# Side-chain recognition between a minibinder and a TetR/AcrR family protein

Target sequence: MESAASELDWDADFFAALRTLTAARVRYFYDHPLERAMTAAANLEHDPVARTAVREVVNDDYLAVLRPLIERAVDTGQLSGDTDTDALLSLLLVTLPHIALAPHIRGLDPLLGLADGDANHAVENAQRLITSLLQPHRTDEQDLRTVI

Starting minibinder, 89 residues: MDDLQELFELLEEMLDSDDGERAARLEDIKALVSALGEAYESDEDEDPAEKFEGGWFARFAEALLEAFETSEGGDDTLRRFVKRVEEAL

Predicted structure:
């Protein structure tokens, strides 16, 4: 695939596109240590005015990207029509920042061991997490239900 | 990203400067962050994933600076932020 971030990838295969986005999110902070350090420092901010303002911007930016993608995946039949879009988005708002930072913060994710290996190890386990999160909403088995 | 390194160095210089110079330095830093956000959004040749990360970070940085400017004890808060960044590097 010549470009993993092509807009057409989302319409053709939402799950493959999301796995590619996940890999890009994880790899980004390996190559951008100063941006990583600034993001991690902001997440430890204790001043309530600063913490609230930053969180609102981060959430708004994630939602602006993810909401239309999830809605199109439902509309194109790649995600179940039953999908609780807000609940899924809530989980992604927690999960995507976590997988980006956890490889660089020992102990933040003891179950997946995101910090225990190299970037490829972190990508593989982050993709495992994202796949498991979305698996219940896949529609591939919808066609099989009409036969059974 | 050379521009992000420049931003961090400007923050450190602002914190070391005299009180009379800090407001002007802060305005210069905010202008740099705004220009970075505009540059990321206008670059149509970049990989969409890289453009997403760059644009997101510029808005994040802008919000962070605004919050530190408006909070009580903002200088102390920003000094602790810079120290945490250095420790995370």
């Amino acid at each position: 695939m010549e470009s993993a971030a092509s807009e057409l990838d989302w319409d053709a295969d939402f799950f493959a596109a999301l796995r590619t986005l996940t890999a890009a999110r994880v790899r980004y902070f390996y190559d951008h240590p100063l941006e990583r350090a600034m993001t991690a420092a902001a997440n430890l901010e204790h001043d309530p005015v600063a913490r609230t303002a930053v969180r609102e911007v981060v959430n708004d930016d994630y939602l602006a990207v993810l909401r239309p993608l999830i809605e199109r995946a439902v509309d194109t039949g790649q995600l179940s029509g039953d999908t609780d879009t807000d609940a899924l988005l809530s989980l992604l708002l927690v999960t995507l920042p976590h997988i980006a930072l956890a490889p660089h913060i020992r102990g933040l994710d003891p179950l997946l061991g995101l910090a225990d290996g190299d970037a490829n190890h972190a990508v593989e386990n982050a993709q495992r997490l994202i796949t498991s999160l979305l698996q219940p909403h896949r529609t591939d088995e919808q066609d099989l239900r009409t036969v059974i | 990203m050379d521009d992000l390194q420049e931003l961090f160095e400007l923050l450190e210089e602002m914190l070391d400067s005299d009180d009379g110079e800090r407001a002007a330095r802060l305005e210069d830093i905010k202008a740099l962050v705004s220009a970075l956000g505009e540059a990321y959004e206008s670059d149509e040749d970049e990989d969409p994933a890289e453009k997403f990360e760059g644009g997101w970070f510029a808005r994040f940085a802008e919000a962070l600076l605004e919050a530190f400017e408006t909070s009580e004890g903002g200088d102390d808060t920003l000094r602790r932020f810079v120290k945490r960044v250095e420790e995370a590097l």

The target is an actinomycete protein containing the C-terminal ligand-binding domain of a TetR/AcrR family transcriptional regulator. Its largely helical site offers nonpolar side chains, including L34, A37, M38, A41, V54 and V58, alongside the charged R25, E35, E45 and D61. The starting binder meets this surface with L4 and F8 on helix 1, F52, W56, F57 and F60 on helix 3, and F81 and V85 on helix 4.

Every structure and binding outcome here comes from computation, not from measurement. Each trial is compared with the baseline, the best design so far, and its substitutions carry forward only if the prediction improves. Residues belong to the binder unless assigned to the target.

## Trial 1: L4→T/A67→N

With L4→T/A67→N, predicted binding is essentially unchanged. T4 keeps leucine's contacts with target L34 and E35 and adds a hydrogen bond to the latter, while N67 on helix 3 stays against target A50. The added polarity brings no evident net benefit.

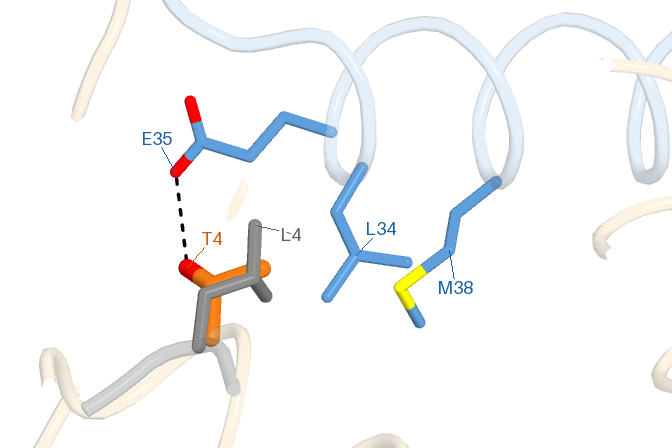
L4→T beside target L34, E35 and M38, with the old side chain gray, the new one orange and target residues blue. Throughout, dashed lines are the polar contacts of just the one model drawn; a bond that most other predictions lack is treated as absent in the text.

## Trial 2: Q5→N/F8→L/F81→L

The Q5→N/F8→L/F81→L variant is predicted to bind far worse. In the baseline, Q5 and F8 lie against target L34, and F81 covers target A41 and A42. Smaller side chains may leave these patches underfilled, but the variant cannot be placed reliably.

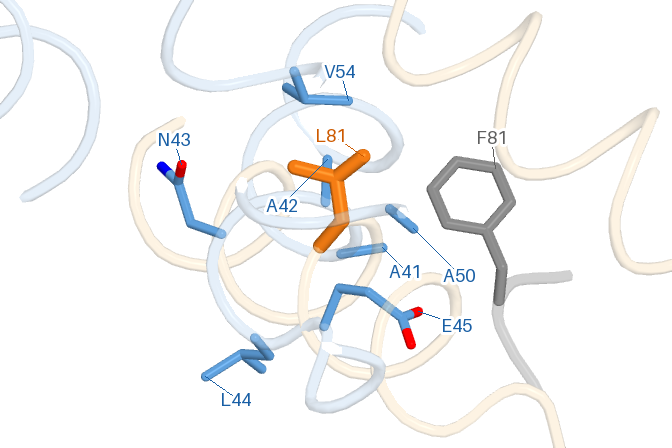
F81→L overlaid on the baseline pose, near target A41, A42 and E45.

## Trial 3: Q5→Y/F81→P

Predicted affinity decreases sharply with Q5→Y/F81→P, and no dependable binding mode emerges. Proline removes the ring covering target A41 and A42 and may distort helix 4. A poor fit of tyrosine beside target L34 is also possible.

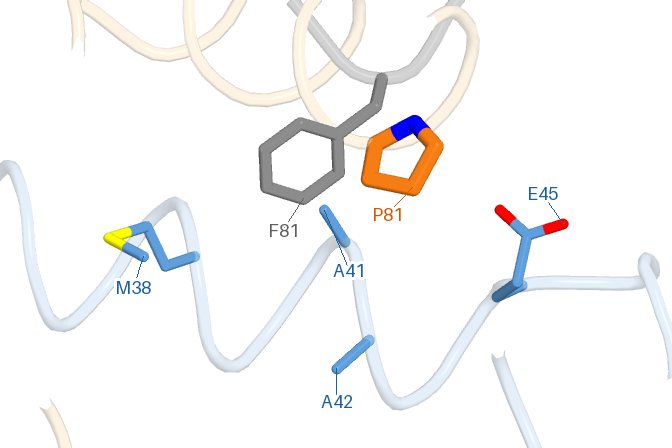
F81→P with target M38, A41, A42 and E45.

## Trial 4: L4→Q/F60→R

The predicted effect of L4→Q/F60→R is roughly neutral. Q4 exchanges packing for hydrogen bonds to target Y28 and E35. R60 loses phenylalanine's contacts with target M38, A42 and V54, but forms a salt bridge to target E35 and a hydrogen bond to target T39. The binder shifts, and these polar gains may be offset by lost packing and the nearby positive charge of target R25.

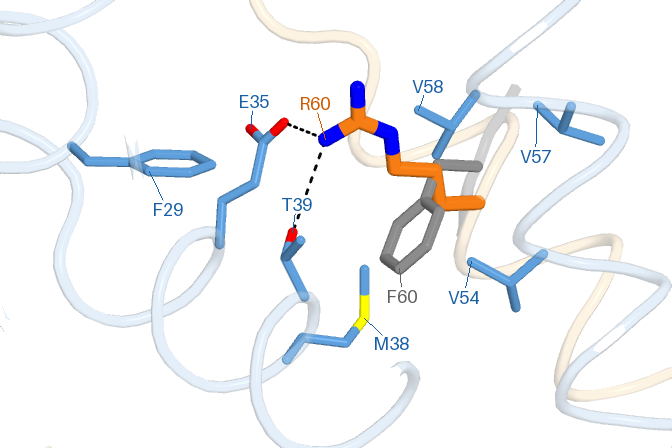
F60→R among target E35, M38, T39 and V58.

## Trial 5: E53→F/A63→S

E53→F/A63→S leaves predicted affinity about level. On helix 3, F53 gives up a salt bridge to target R25 and rests against target A24, R25 and Y28, while S63 retains alanine's contact with target V57. Aromatic packing may compensate for the lost ion pair.

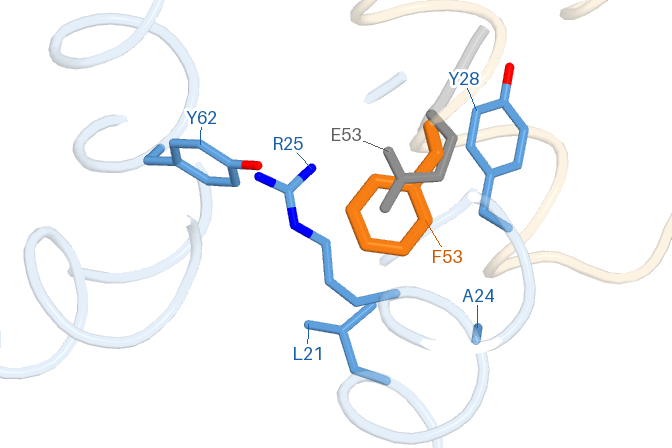
E53→F beside target A24, R25 and Y28.

## Trial 6: W56→Y/R80→D/F81→M

W56→Y/R80→D/F81→M underperforms in silico. Originally, W56 spans target V58, D61 and Y62, F81 meets target A41 and A42, and R80 on helix 4 has no persistent partner. Reshaping the aromatic contacts may be costly, though the new arrangement is too uncertain to tell.

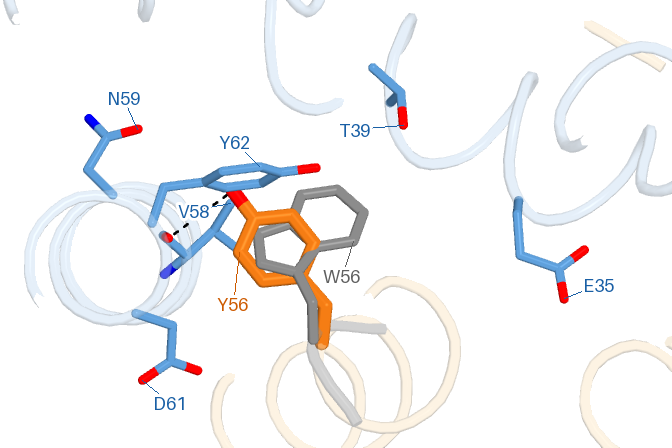
W56→Y near target V58, D61 and Y62.

## Trial 7: F8→W/A88→D

Predicted binding is reduced by F8→W/A88→D. The complex is poorly defined, so any explanation is tentative: tryptophan may crowd target L34, and aspartate brings a charge to where A88, on helix 4, meets the methyl group of target A37.

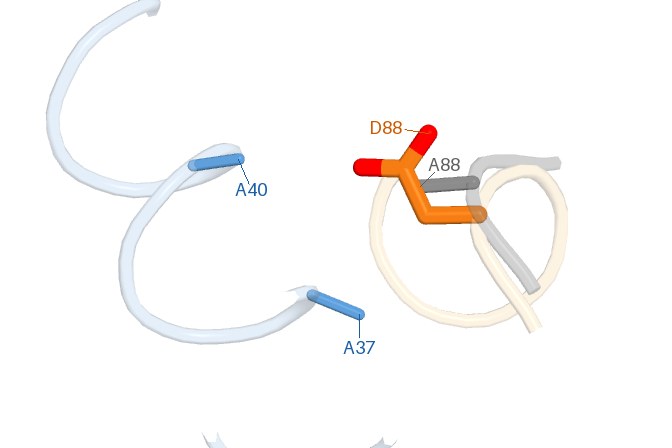
A88→D beside target A37 and A40.

## Trial 8: L64→I/R84→I/A88→F

For L64→I/R84→I/A88→F, the predicted effect is negative. The substitutions alter side-chain branching next to target V54, remove the salt bridge to target E45 and add bulk opposite target A37. Any could contribute, and no trustworthy structure distinguishes among them.

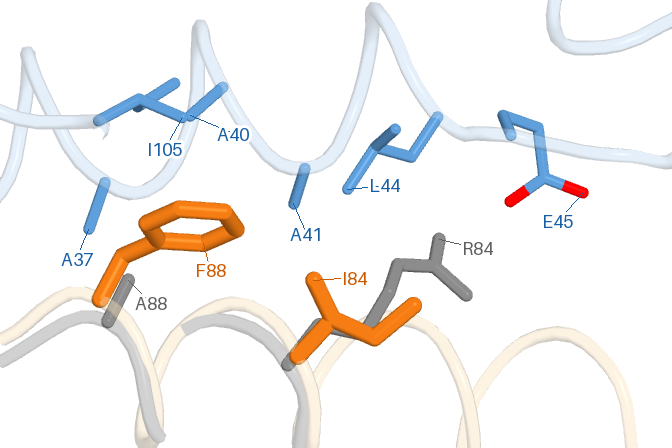
A88→F and R84→I with target A37, A41, L44 and E45.

## Trial 9: F60→K/F68→K/R84→N

F60→K/F68→K/R84→N underperforms by a wide margin in silico, with its placement unresolved. Lysines replace helix 3 rings that contact target M38, A42, A50, V54 and V58, and asparagine cannot preserve the salt bridge to target E45. Since trial 4 tolerates R60, positive charge at that position is an insufficient explanation.

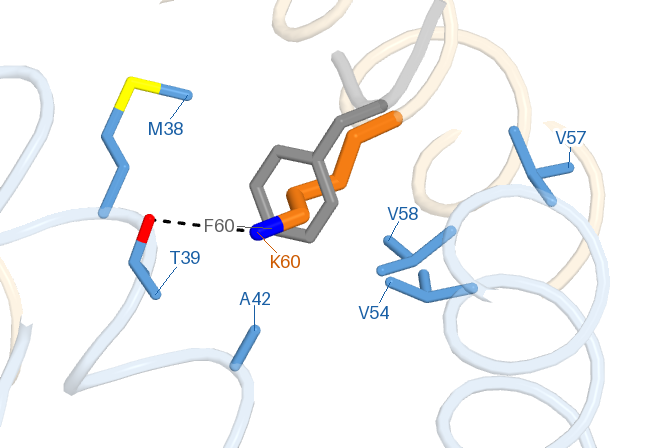
F60→K among target M38, A42, V54 and V58.

## Trial 10: F8→L/A88→W

With F8→L/A88→W, predicted affinity decreases steeply, and the binder's position becomes uncertain. Leucine offers target L34 less surface, while tryptophan may not fit where alanine meets target A37. Both F8→L variants fare badly, but neither isolates that substitution.

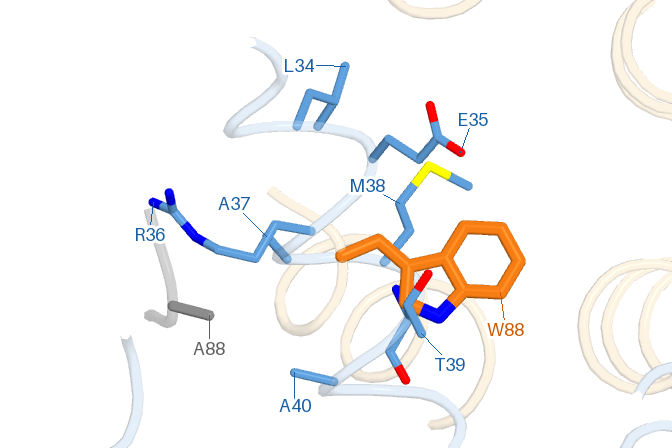
A88→W superimposed on the baseline pose, near target L34, A37 and A40.

## Trial 11: F52→Y/G54→A/V85→M

The F52→Y/G54→A/V85→M variant is predicted to bind worse. In the baseline, F52 contacts target Y62 and V65, G54 grazes target Y28, and V85 sits against target A37 and M38. Each replacement is larger, which suggests crowding, although the new contacts cannot be established.

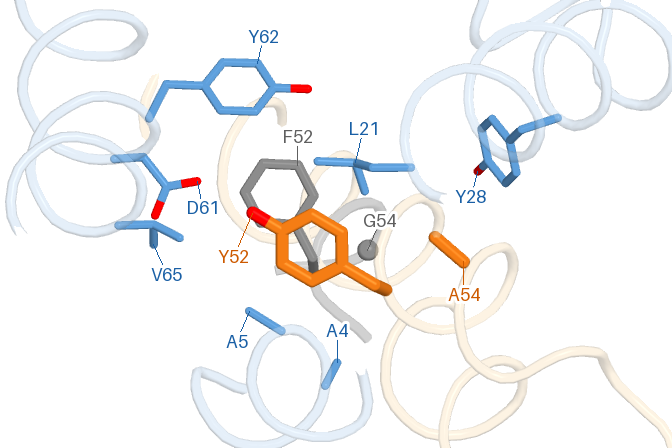
F52→Y and G54→A with target Y28, Y62 and V65.

## Trial 12: F52→H/L89→F

F52→H/L89→F reduces predicted binding and yields no reliable geometry. Histidine may be too polar for target Y62 and V65, or the C-terminal phenylalanine may fit target P33 and A37 less well than leucine.

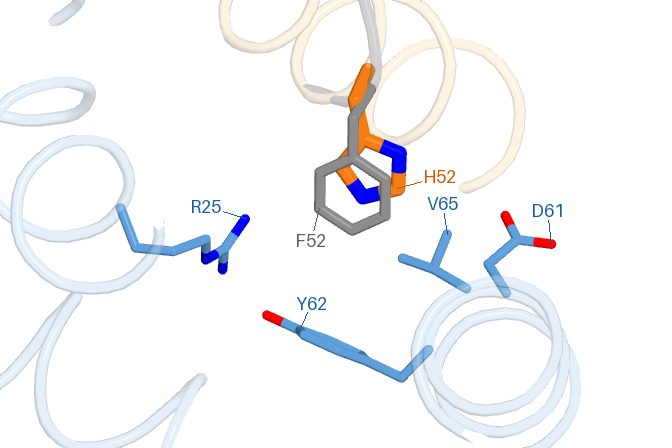
F52→H laid over the baseline pose, near target D61, Y62 and V65.

## Trial 13: P48→F/A49→E/E53→R

Predicted binding is about the same with P48→F/A49→E/E53→R. At the start of helix 3, F48 extends proline's contact with target A5 to target L21 and V65. E49 takes over the salt bridge to target R25, and R53 hydrogen-bonds to target Y28. This region appears adaptable, but the starting design remains the baseline.

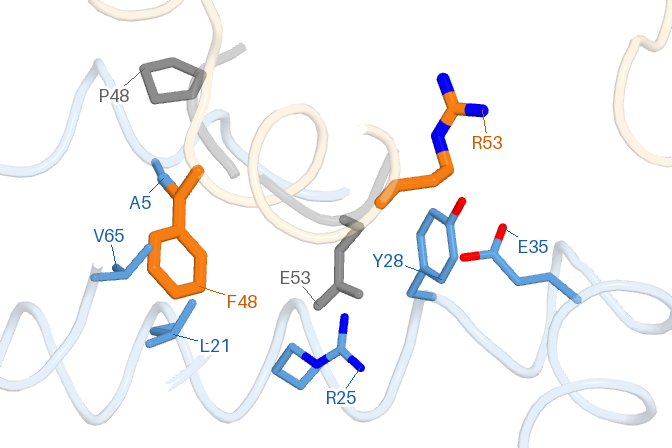
E53→R and P48→F with target L21, R25, Y28 and V65.

## Trial 14: E53→F/F81→Y

E53→F/F81→Y outperforms the baseline in silico. Y81 preserves the ring contacts with target A41 and A42, adds packing against target M38 and hydrogen-bonds to that residue's backbone. F53 again trades its salt bridge for packing along target R25 and Y28.

A hydroxyl that finds a backbone partner is a plausible advantage, especially as E53→F brings no gain in trial 5. That trial also contains A63→S, however, so neither substitution is isolated. Both enter the baseline.

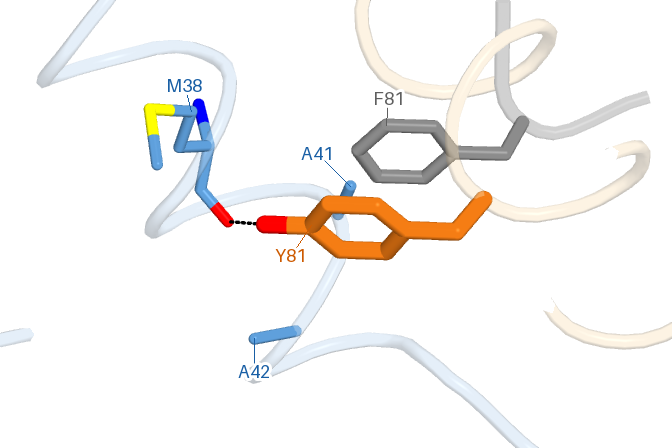
F81→Y beside target M38, A41 and A42.

## Trial 15: P48→G/F57→D

Predicted affinity decreases with P48→G/F57→D. F57 lies among target Y28, F29, E35 and M38, whereas D57 retains only target E35, a like charge. G48 loses proline's contact with target E7, and the binder shifts. Lost packing and repulsion may both contribute.

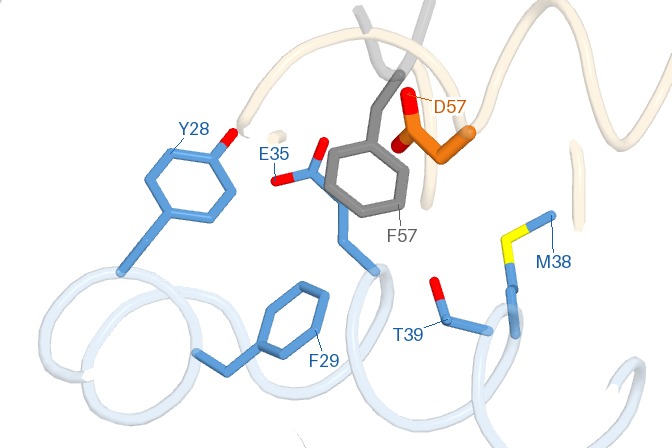
F57→D among target Y28, F29, E35 and M38.

## Trial 16: F8→M/A67→F

The predicted effect of F8→M/A67→F is strongly negative. M8 keeps contact with target L34 but loses target M38. F67 reaches target V49 and A50, whereas alanine only brushes target A53. These modest changes do not explain so large a decline.

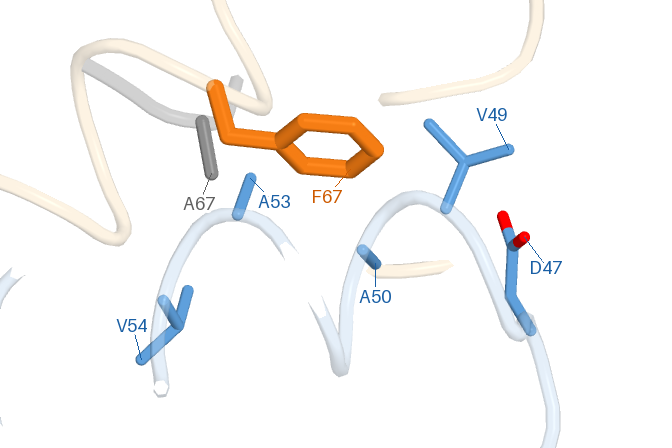
A67→F near target V49, A50 and A53.

## Trial 17: D18→P/F60→L

Predicted binding is improved by D18→P/F60→L, and both substitutions carry forward. L60 stays against target M38 and V54 while giving up target A42 and V58. Loop position 18 has no sustained target contact before or after. Elsewhere, the backbone of binder M1 gains a hydrogen bond to target E35, and T77 meets target D47. Leucine may let the helices settle differently, or proline may stiffen the loop.

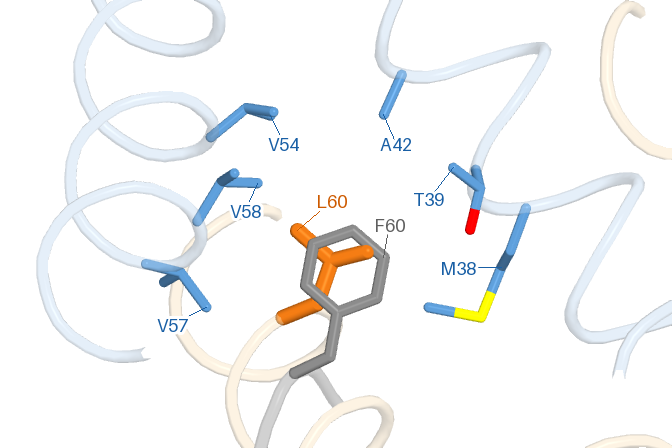
F60→L among target M38, A42, V54 and V58.

## Trial 18: F68→W/T77→N

The F68→W/T77→N variant is predicted to bind worse. F68 rests against target E45 and A50, but W68 finds no lasting partner. On helix 4, N77 only skims target D47, which threonine contacts more fully. Looser packing at this edge is a likely cause.

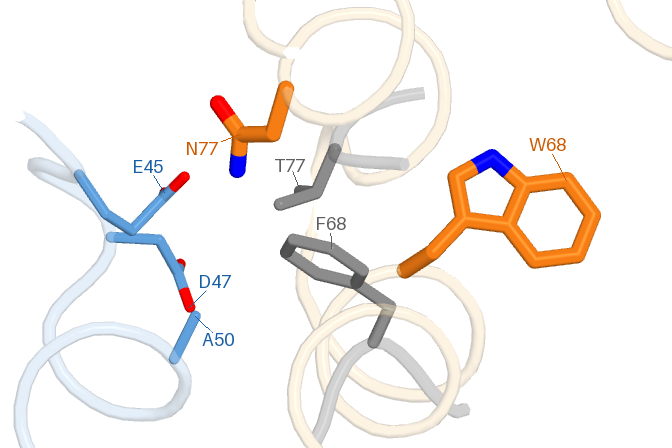
F68→W and T77→N with target E45, D47 and A50.

## Trial 19: L4→M/A49→L/W56→H

Predicted affinity increases with L4→M/A49→L/W56→H, and all three are retained. M4 adds target L34 and M38 to leucine's contact with target E35. L49 reaches target L21 and A24 from a position where alanine hardly meets the surface. H56 preserves tryptophan's packing against target V57, V58 and D61, including the hydrogen bond to the aspartate. Wider nonpolar coverage may explain the gain, but the individual contributions are unknown.

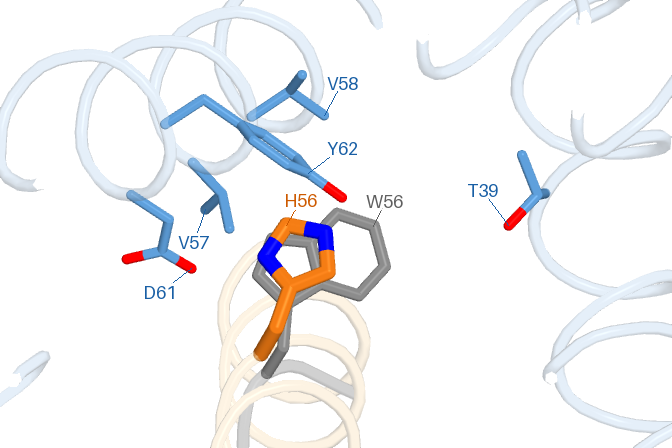
W56→H beside target V57, V58 and D61.

## The resulting design

The best design combines L4→M/D18→P/A49→L/E53→F/W56→H/F60→L/F81→Y. It is predicted to bind far better than the starting design, with a confidently modelled interface.

Final sequence: MDDMQELFELLEEMLDSPDGERAARLEDIKALVSALGEAYESDEDEDPLEKFFGGHFARLAEALLEAFETSEGGDDTLRRYVKRVEEAL

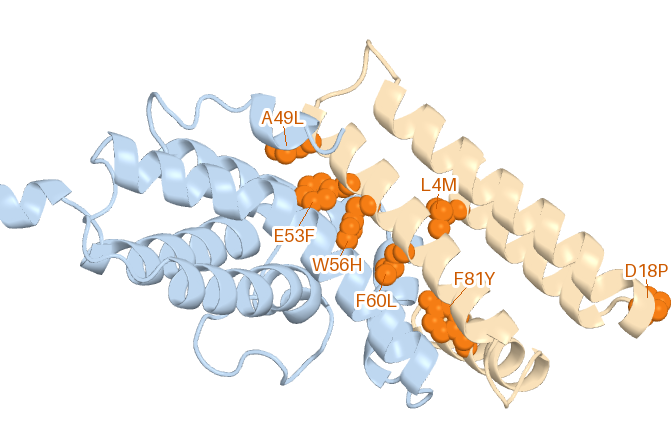
The final complex, with the target pale blue, the binder pale orange and side chains that differ from the start as orange spheres.

## What the predictions favor

The predictions favor nonpolar coverage of the target helix bearing L34, A37, M38 and A41. Binder M4, F8, Y81, V85, A88 and L89 supply it, with Y81 also offering a hydrogen bond to the target backbone.

Along helix 3, the preferred design places L49 against target L21 and A24, aromatic F53 and F57 around target Y28, F52 against target V65, and F68 against target A50. Aliphatic L60 and L64 cover target V54, while H56 and R59 give target D61 a hydrogen bond and a complementary charge. Fit appears to matter more than size, since positions 56 and 60 both shrink in improved variants.

The predictions discourage replacing F8, putting bulk or charge at position 88, placing an acid at position 57 near target E35, removing the ring at position 81, and exchanging F68 for lysine or tryptophan. Each caution rests on combined substitutions. Overall, the favored designs preserve the nonpolar contacts and add polar groups where packing is also maintained.